The site on this Actinomycetes IPT/TIG domain-containing protein poses a mixed chemical problem. Aromatic, aliphatic and proline side chains lie among polar groups and exposed backbone, so a binder must cover nonpolar surface while leaving nearby hydrogen-bonding groups with partners. The binder here is a 126-residue nanobody, numbered sequentially rather than by an antibody scheme. All structures and binding verdicts come from computation, not experiment.

Target sequence: VSDTHISAVSPAGTGTVQVTVTTPGGTSNGLAFSHMAIPAVSAVIPGQGPLSGGNTVTLTGSDLTAATAVTFGATAAASFTVVSPTQITAVAPPGAAGPVWVTVTTPGGTSAPGASYFYVNAPVVTAITPVSGPLAGGNTVTVTGSHLIEALTVRFGTTAASFTSVSDVQLTAVAPPGAAGTVQLTVTTAGGTSVGVPYRYLAAPAITAVSPTQGPAAGGNTVTLTGSNLTEATAVAFGGTPVAFTVVSD

Starting nanobody: QVQLVESGGGLVQPGGSLRLSCAASGSIYKRFYSGWYRQAPGKQRELVAHIFGGSYTKYADSVKGRFTISRDNAKNTVYLQMNSLKPEDTAVYYCNENTIIGFDEDTGDSDSSNSWGQGTQVTVSS

Predicted complex (target, then binder):
């Protein structure tokens, strides 16, 4: 008999119920039908990452167990694993800078917008001024580049510096104390760490001899200064009076 | 933990203006994302406007040209200026923020908070 099929539209409901059919011959056995709740995503942790994706995030929410898709904006997650009804682990796909909704699809439907994930540009440092300073630090260094407003840290080598983000193209940092030599200045955002630019820590100059130690009051005799760290000299003064000079050697 | 408190809602006639405020408090290292959402009775919560980074803004098509989002980082406050209000703008307005609340300078690891306010009612009726 071609009467072996019934088409019915399910009603709204909750939980698992029994489906039955009744005819003049009686009521059938029940078979289970489950009303699936719409999933929800309440958080994405961490909530930000690089444009390239590939990083792992944890989604928290409700009714996630039967997830068939996880979506970051218009793009499917690179992969995901359902951990529990309240937790999914996902790998972020590549994306353009800015926020996207993270949604989960189950047989109960697709989650409403509730949690955002943020694609963050990596910073670029194009210049610093000055390029050098004293070992003691404490001097201000102006950093020029792009994507600097989102800076989380500035490092001189391995040492974090205090800083102020002025704009997306400029920040100012206070050089920390450091040892003589060259370090790489970097800026870090949630989108990554910049290629370093060199900053030089310079030991203080010292002089150990002046020869001759005397000369005519009218001036004019040549005086040789001997010492250390003299190569970058910018001034020589006698009693506060600046004079012309030539650096011969360090 | 970051807490968000909305204010500035109320009753207004069509064509009127309101300014919503969302003040953030708690452990804040750096504010990252601020957004305004709304939910009308019987509808899903929808994005109204958001601001990300220094200057990236996006508006729902229904509010473009009428609403403006702005941020005051010194006060940890985001604003939604709503002009030329229509009855269709009637909803509960929520703010949402993603905020860096901790940062380990030695490892570069960050900790973040994704928070929602309790909402403020906006009613536009004649």
């Amino acid at each position: 008999v071609s009467d072996t099929h019934i088409s019915a539209v399910s009603p709204a409901g909750t939980g698992t119920v029994q489906v039955t059919v009744t005819t003049p011959g009686g009521t059938s056995n029940g078979l289970a039908f489950s009303h699936m709740a719409i999933p929800a995503v309440s958080a994405v942790i961490p909530g930000q990452g690089p444009l390239s994706g590939g990083n792992t995030v944890t989604l928290t929410g409700s009714d996630l167990t039967a997830a068939t898709a996880v979506t970051f904006g218009a793009t499917a997650a690179a992969s995901f694993t359902v951990v529990s009804p309240t937790q999914i682990t996902a790998v972020a796909p590549p994306g353009a800078a800015g926020p996207v909704w993270v949604t989960v699809t189950t047989p109960g439907g697709t989650s409403a917008p509730g949690a955002s994930y943020f694609y963050v540009n990596a910073p670029v440092v194009t210049a610093i001024t000055p390029v050098s300073g004293p070992l003691a630090g404490g001097n201000t260094v102006t950093v020029t580049g792009s994507h600097l407003i989102e800076a989380l840290t500035v490092r001189f080598g391995t040492t974090a510096a205090s800083f102020t983000s002025v704009s997306d193209v400029q920040l100012t940092a206070v050089a920390p104390p450091g040892a003589a030599g060259t370090v790489q200045l970097t800026v870090t955002t949630a989108g990554g760490t910049s290629v370093g630019v060199p900053y030089r820590y310079l030991a203080a100059p010292a002089i150990t001899a002046v020869s001759p130690t005397q000369g005519p009051a009218a001036g004019g005799n040549t005086v040789t200064l001997t010492g250390s760290n003299l190569t970058e000299a910018t001034a020589v003064a006698f009693g506060g009076t600046p004079v012309a000079f030539t650096v011969v050697s360090d | 933990q970051v807490q968000l408190v909305e204010s500035g809602g109320g009753l207004v006639q069509p064509g009127g203006s309101l300014r919503l405020s969302c003040a953030a408090s708690g452990s804040i290292y750096k504010r990252f994302y601020s957004g305004w959402y709304r939910q009308a009775p019987g509808k899903q919560r929808e994005l109204v406007a958001h601001i990300f980074g220094g200057s990236y803004t996006k508006y729902a098509d229904s509010v473009k040209g009428r609403f403006t989002i702005s941020r005051d980082n010194a006060k940890n406050t985001v604003y939604l200026q709503m002009n030329s209000l229509k009855p269709e703008d009637t909803a509960v307005y929520y703010c949402n923020e993603n905020t860096i609340i901790g940062f380990d300078e030695d490892t570069g690891d960050s900790d973040s908070s994704n928070s929602w306010g309790q909402g403020t009612q906006v009613t536009v009726s004649s």

In the starting model, binder F32, Y33, H50 and F52 cover a patch around target P99 and F118, while Y29, I100 and F103 gather on target L152. Binder K30 hydrogen-bonds to the backbone of target I149, and framework Y37 rests on target W101. Each round edits the nanobody and compares it with the incumbent, the best design so far.

Round 1 introduces Y29->F, K30->R, F103->L and D106->E, and predicted affinity is about unchanged. Without its hydroxyl, F29 loses the hydrogen bond to target L152, along with the packing there. R30 bonds to the backbone of target A151 instead of I149, L103 still covers target L152 and T153, and E106 stays peripheral. The starting design remains the incumbent.

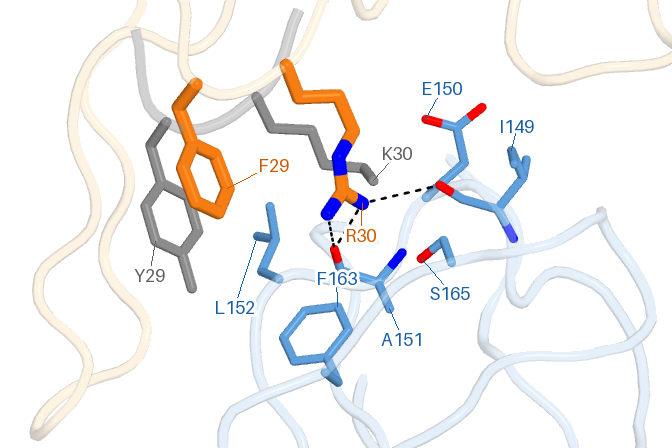
K30->R and Y29->F near target I149, E150, A151 and L152, with old side chains gray, new ones orange and target residues blue. Dashes in these pictures mark polar contacts in a single prediction; only those that persist from model to model count as bonds in the text.

In round 2 the binder is modified through K30->W and E105->W, and its computed affinity falls. The model finds no reliable placement, and the edits are dropped. Bulky indoles may fit poorly where K30 lay against target E150 and the backbone of E105 bonded to target R155.

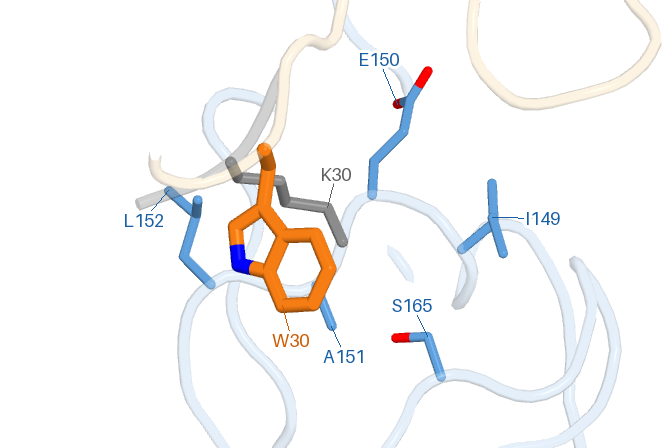
K30->W, laid onto the earlier pose, near target I149, E150 and L152.

Round 3 brings Y29->Q and F103->I, with no real difference in modelled complex formation. Q29 leaves target L152, and I103 keeps L152 but not T153. Binder K30 and E105 also lose contacts with target E150 and R155, respectively. These losses do not explain the even result, and the incumbent stays.

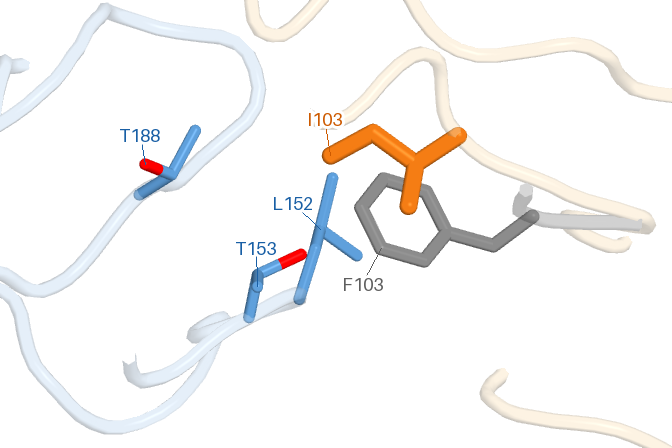
F103->I beside target L152, T153 and T188.

Round 4 changes the binder by G53->D, I100->G, E105->A and G108->L, and what follows is a predicted impairment. The docking is uncertain, and the set is discarded. Plausibly, G100 removes the side chain that covered target L152, while D53 brings a negative charge near target E150.

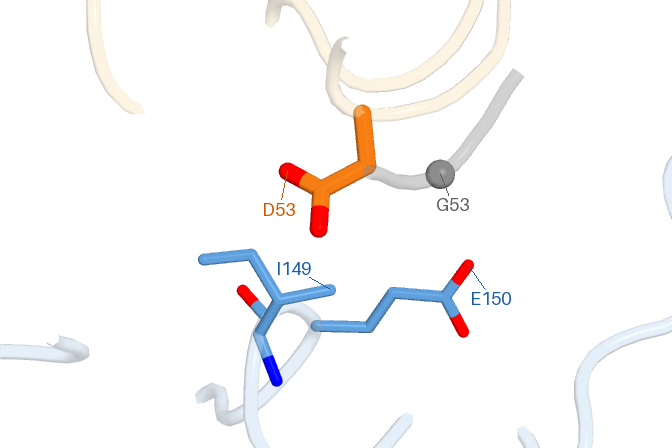
G53->D, laid onto the earlier pose, near target I149 and E150.

Round 5 assesses K30->T, G54->F, I100->T and F103->L, and modelled binding is weaker than the incumbent's. No dependable complex emerges. The short threonines may not replace K30 against target E150 or I100 against target L152. L103 was tolerated in round 1, which casts suspicion on the other edits, but none is kept.

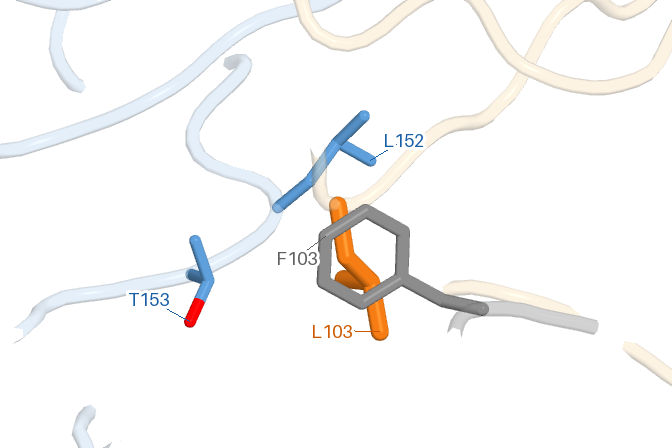
F103->L, laid onto the earlier pose, beside target L152 and T153.

With G53->S, N98->P, I100->Y and D106->S in place, the round 6 binder is predicted roughly to match the incumbent. Y100 retains target L152 and adds packing and a hydrogen bond at target Q48, while P98 and S106 lose marginal contacts. The binder shifts, moving F32 from target Q48 and F118 to L152. Gains and losses may cancel, and the incumbent stands.

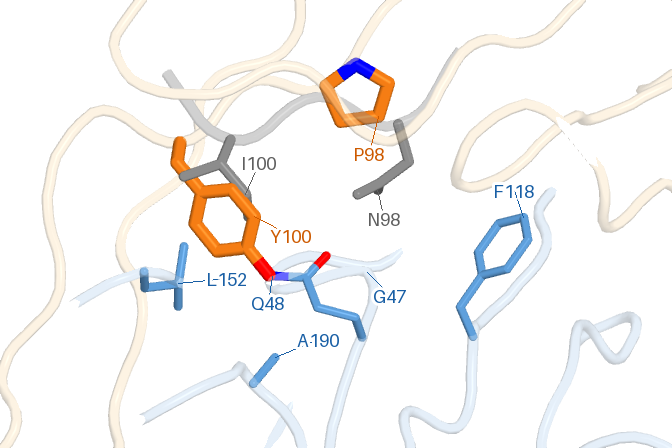
I100->Y and N98->P near target G47, Q48, F118 and L152.

After Y33->D, F52->L, D106->G and G108->W in round 7, predicted affinity is reduced. The variant cannot be placed with confidence and is set aside. Both Y33 and F52 lay on target P99 and F118, a nonpolar surface likely to disfavor aspartate's charge.

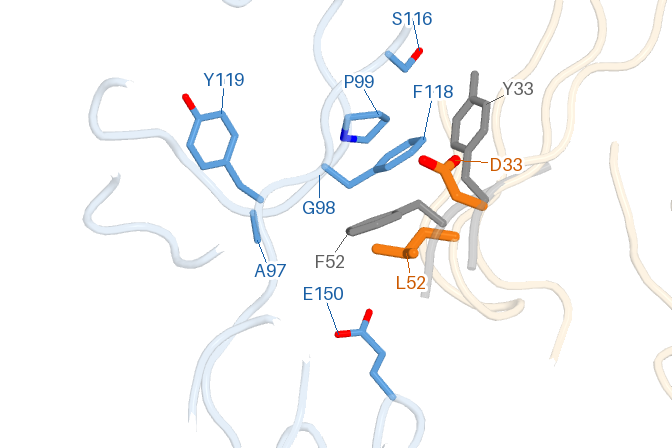
F52->L and Y33->D, laid onto the earlier pose, near target G98, P99 and F118.

Round 8 modifies the binder through G54->S and F103->Y, and its computed affinity rises. In CDR2, G54 only grazed target I149, whereas S54 packs against it and makes a backbone hydrogen bond to target E150. In CDR3, Y103 keeps a ring on target L152 and hydrogen-bonds to T153. Either edit could be responsible, and both enter the new incumbent.

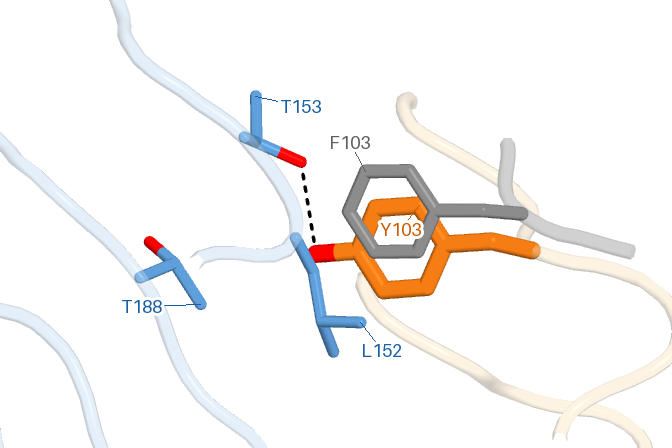
F103->Y beside target L152, T153 and T188.

Round 9 combines Y33->L, F52->Y, I100->L and E105->P, for a predicted gain in complex formation. L33 holds target F118, while Y52 extends from F118 to V120, I149 and E150. L100 stays on target L152 but leaves Q48, and P105 preserves the backbone bond to target R155, which evidently needs no acidic side chain. Binder K30 forms a salt bridge with target E150, although both it and Y29 lose their bonds to the target backbone. Broader coverage by Y52 may contribute, and all four edits carry forward.

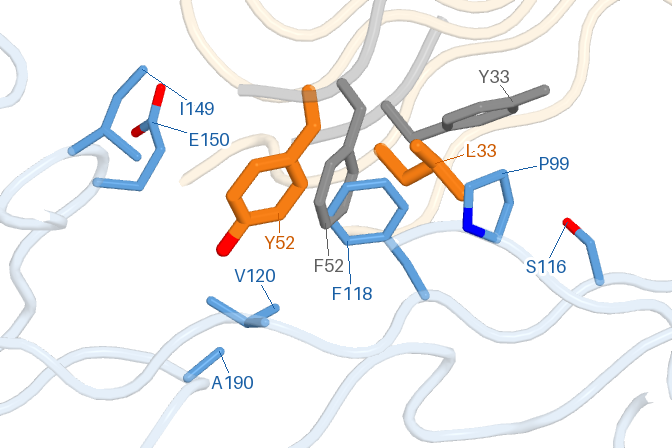
F52->Y and Y33->L near target F118, V120, I149 and E150.

Round 10 changes the binder by I28->V, G53->S, T99->V and S110->V, and a predicted enhancement follows. Unlike the serine it replaces, V110 packs on target P46, a natural nonpolar pairing. S53 and V99 only brush the target, and V28 stays clear. Binder Y29 and K30 recover their bonds to the backbone of target L152 and I149, while Y52 leaves target V120. This variant becomes the incumbent, and in its model binder N98 hydrogen-bonds to target G47, Q48 and S116.

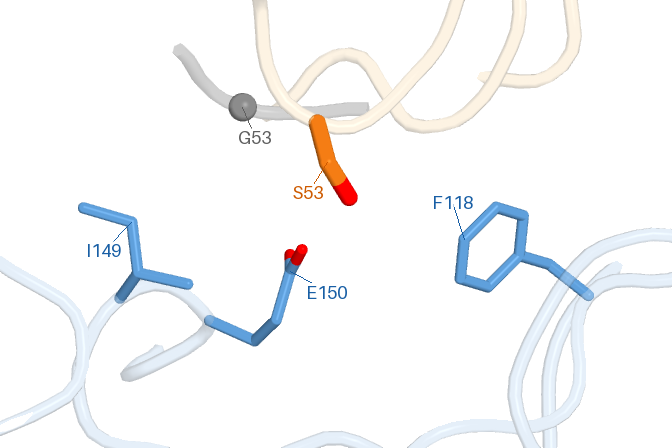
G53->S near target F118, I149 and E150.

Round 11 examines F32->S, N96->S, Y103->N and G108->W, and modelled binding is far weaker than the incumbent's. No credible binding arrangement is found, and the edits are dropped. Small polar side chains probably cannot replace the ring of F32 on target Q48, F118 and V120, or that of Y103 on target L152 and T153.

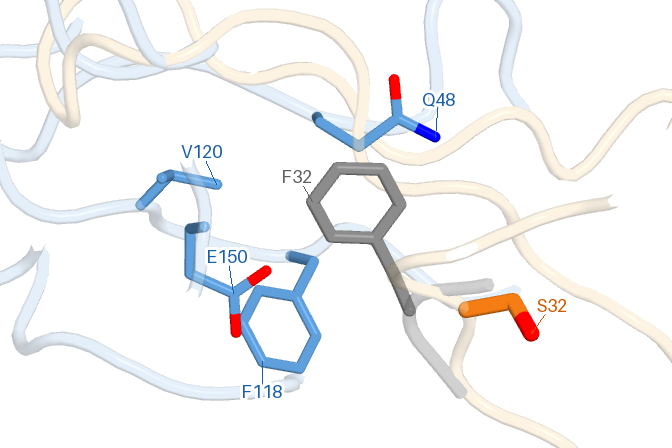
F32->S, laid onto the earlier pose, near target Q48, F118 and V120.

With L33->Y and L100->I in place, the round 12 binder is predicted to underperform the incumbent by a wide margin. L33 covered target P99 and F118, but Y33 merely skims S116, and I100 loosens from target Q48 and L152. Binder N98 also loses hydrogen bonds to target G47, Q48 and S116. Both edits restore starting residues, suggesting that their fit depends on surroundings that have since changed. The leucines stay.

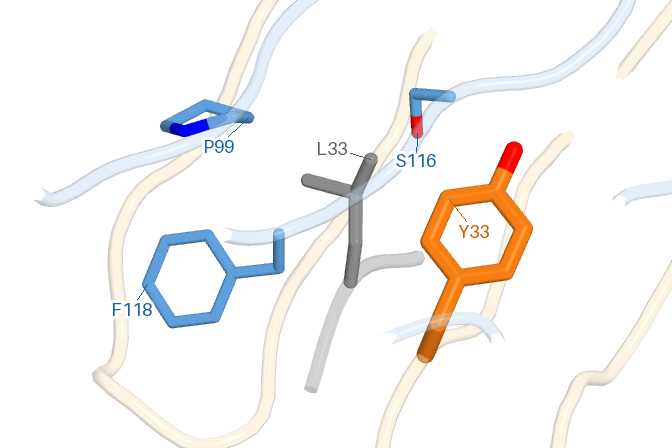
L33->Y near target P99, S116 and F118.

After F32->I, Y52->N, L100->P and Y103->R in round 13, computed affinity is sharply reduced. The binder's position is unresolved, and the incumbent is retained. The set strips aromatic rings from both the target F118 patch and target L152, and proline may distort CDR3, so no single cause can be assigned.

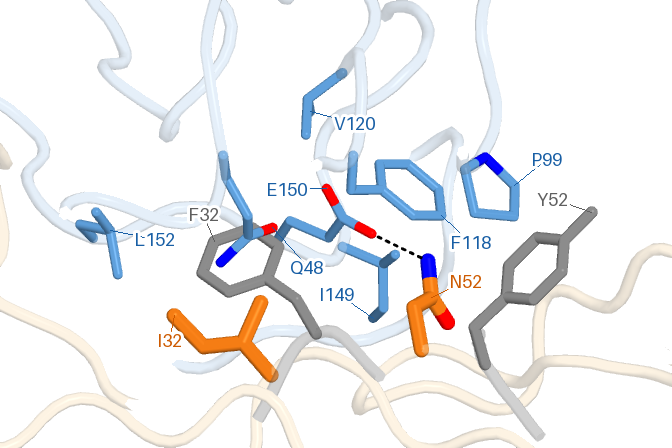
F32->I and Y52->N near target Q48, P99, F118 and V120.

In round 14 the binder is modified through L33->S, P105->R, D106->K and T107->I, and its predicted affinity falls steeply. The model settles on no trustworthy complex, and nothing carries forward. S33 offers little nonpolar surface to target P99 and F118, and R105 and K106 may be repelled by target R155.

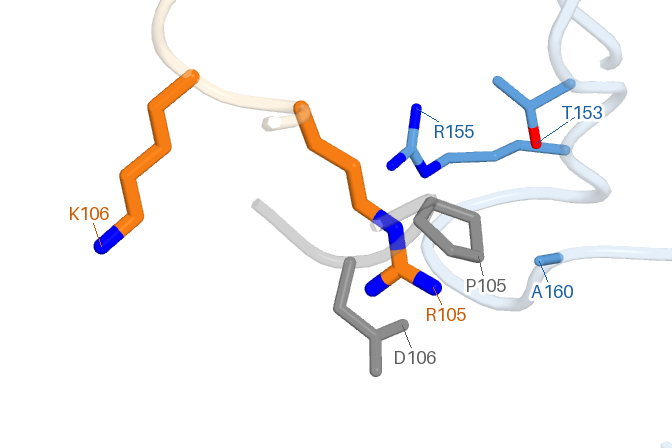
P105->R and D106->K, laid onto the earlier pose, near target T153, R155 and A160.

Round 15 applies K30->L, S53->Y, N98->Q and S113->T, with a predicted loss in complex formation. The binder repositions, L30 gives up target I149, E150 and L152, and Y29 leaves L152 too. The longer Q98 still bonds to target Q48 and packs on F118, but loses G47 and S116. Y53 touches only lightly, and new bonds from T113 to target V44 and Q48 apparently do not compensate. The incumbent is unchanged.

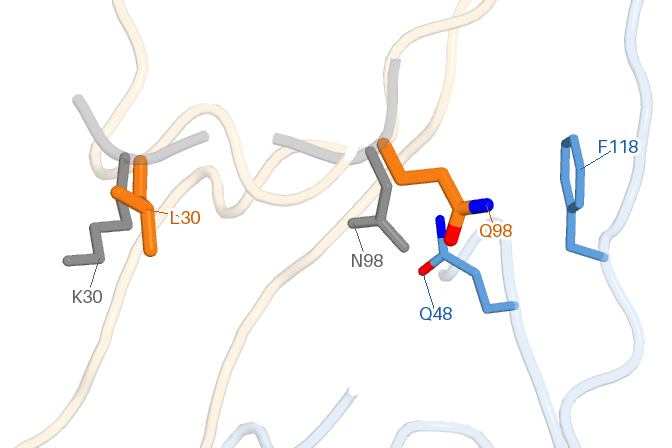
N98->Q and K30->L, with the old binder laid onto the new pose and target Q48 and F118 drawn.

Round 16 changes the binder by L33->Y, P105->E, G108->D and D111->V, and severe impairment is predicted. D108 gains a salt bridge with target R155, E105 keeps the backbone bond to that residue, and V111 stays off the target. However, Y33 again leaves target P99 and F118, and binder N98 again loses bonds to target G47 and S116. The parallel with round 12 implicates L33->Y, though neither round tests it alone. The set is discarded.

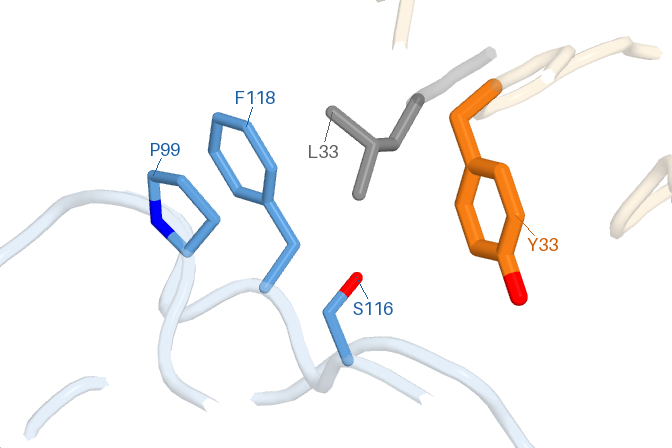
L33->Y beside target P99, S116 and F118.

Round 17 assesses F32->R, Y103->I, D106->E and S112->A, and modelled binding is much weaker than the incumbent's. R32 abandons target F118 and V120, I103 loses target T153, and E106 has no stable partner. A112 forfeits the serine's contacts with target P46, G47 and Q48. As the binder shifts, Y29 and K30 lose their bonds to the target backbone, while R31 and H50 gain contacts. Since I103 and E106 were tolerated in earlier settings, positions 32 and 112 are the likelier causes.

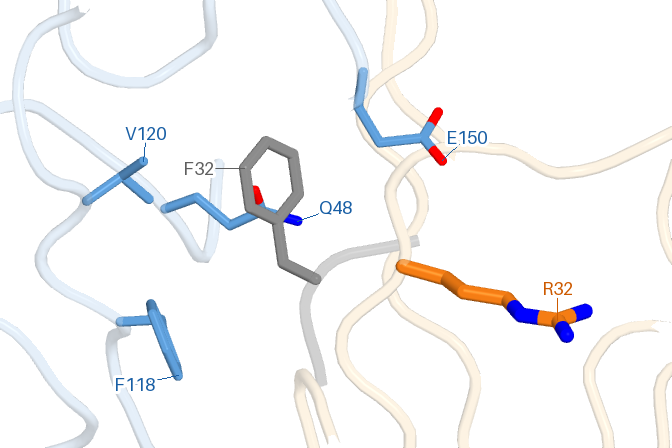
F32->R near target Q48, F118, V120 and E150.

The round 10 design is the best overall. It combines the edits of rounds 8, 9 and 10, is confidently modelled, and is predicted to bind far better than the start.

Final nanobody: QVQLVESGGGLVQPGGSLRLSCAASGSVYKRFLSGWYRQAPGKQRELVAHIYSSSYTKYADSVKGRFTISRDNAKNTVYLQMNSLKPEDTAVYYCNENVLIGYDPDTGDVDSSNSWGQGTQVTVSS

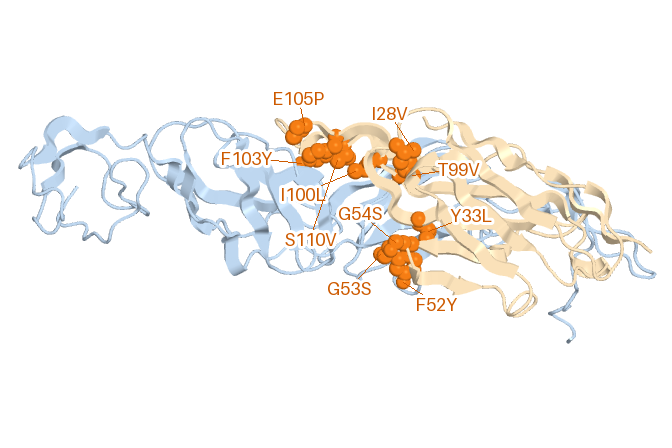
The whole final complex, with the target pale blue, the binder pale orange and side chains that differ from the start as orange spheres.

Although no edit was tested alone, the predictions favor nonpolar cover over target P99, F118 and V120, supplied by phenylalanine at binder position 32, leucine at 33 and tyrosine at 52. Around target L152 they favor leucine at 100 and tyrosine at 103, with K30 reaching target I149 and E150. Binder Y29 also contacts this region, though it was replaceable early on. Target P46, G47, Q48 and S116 suit valine at 110 and compact hydrogen bonders, asparagine at 98 and serine at 112. Binder S54 belongs to the favored set, position 105 meets target R155 through its backbone, and framework Y37 rests on target W101. The predictions argue against small polar or charged residues at 32 and 33, tyrosine at 33 in the final setting, loss of nonpolar bulk at 100, uncharged replacements at 30, and added positive charge near target R155.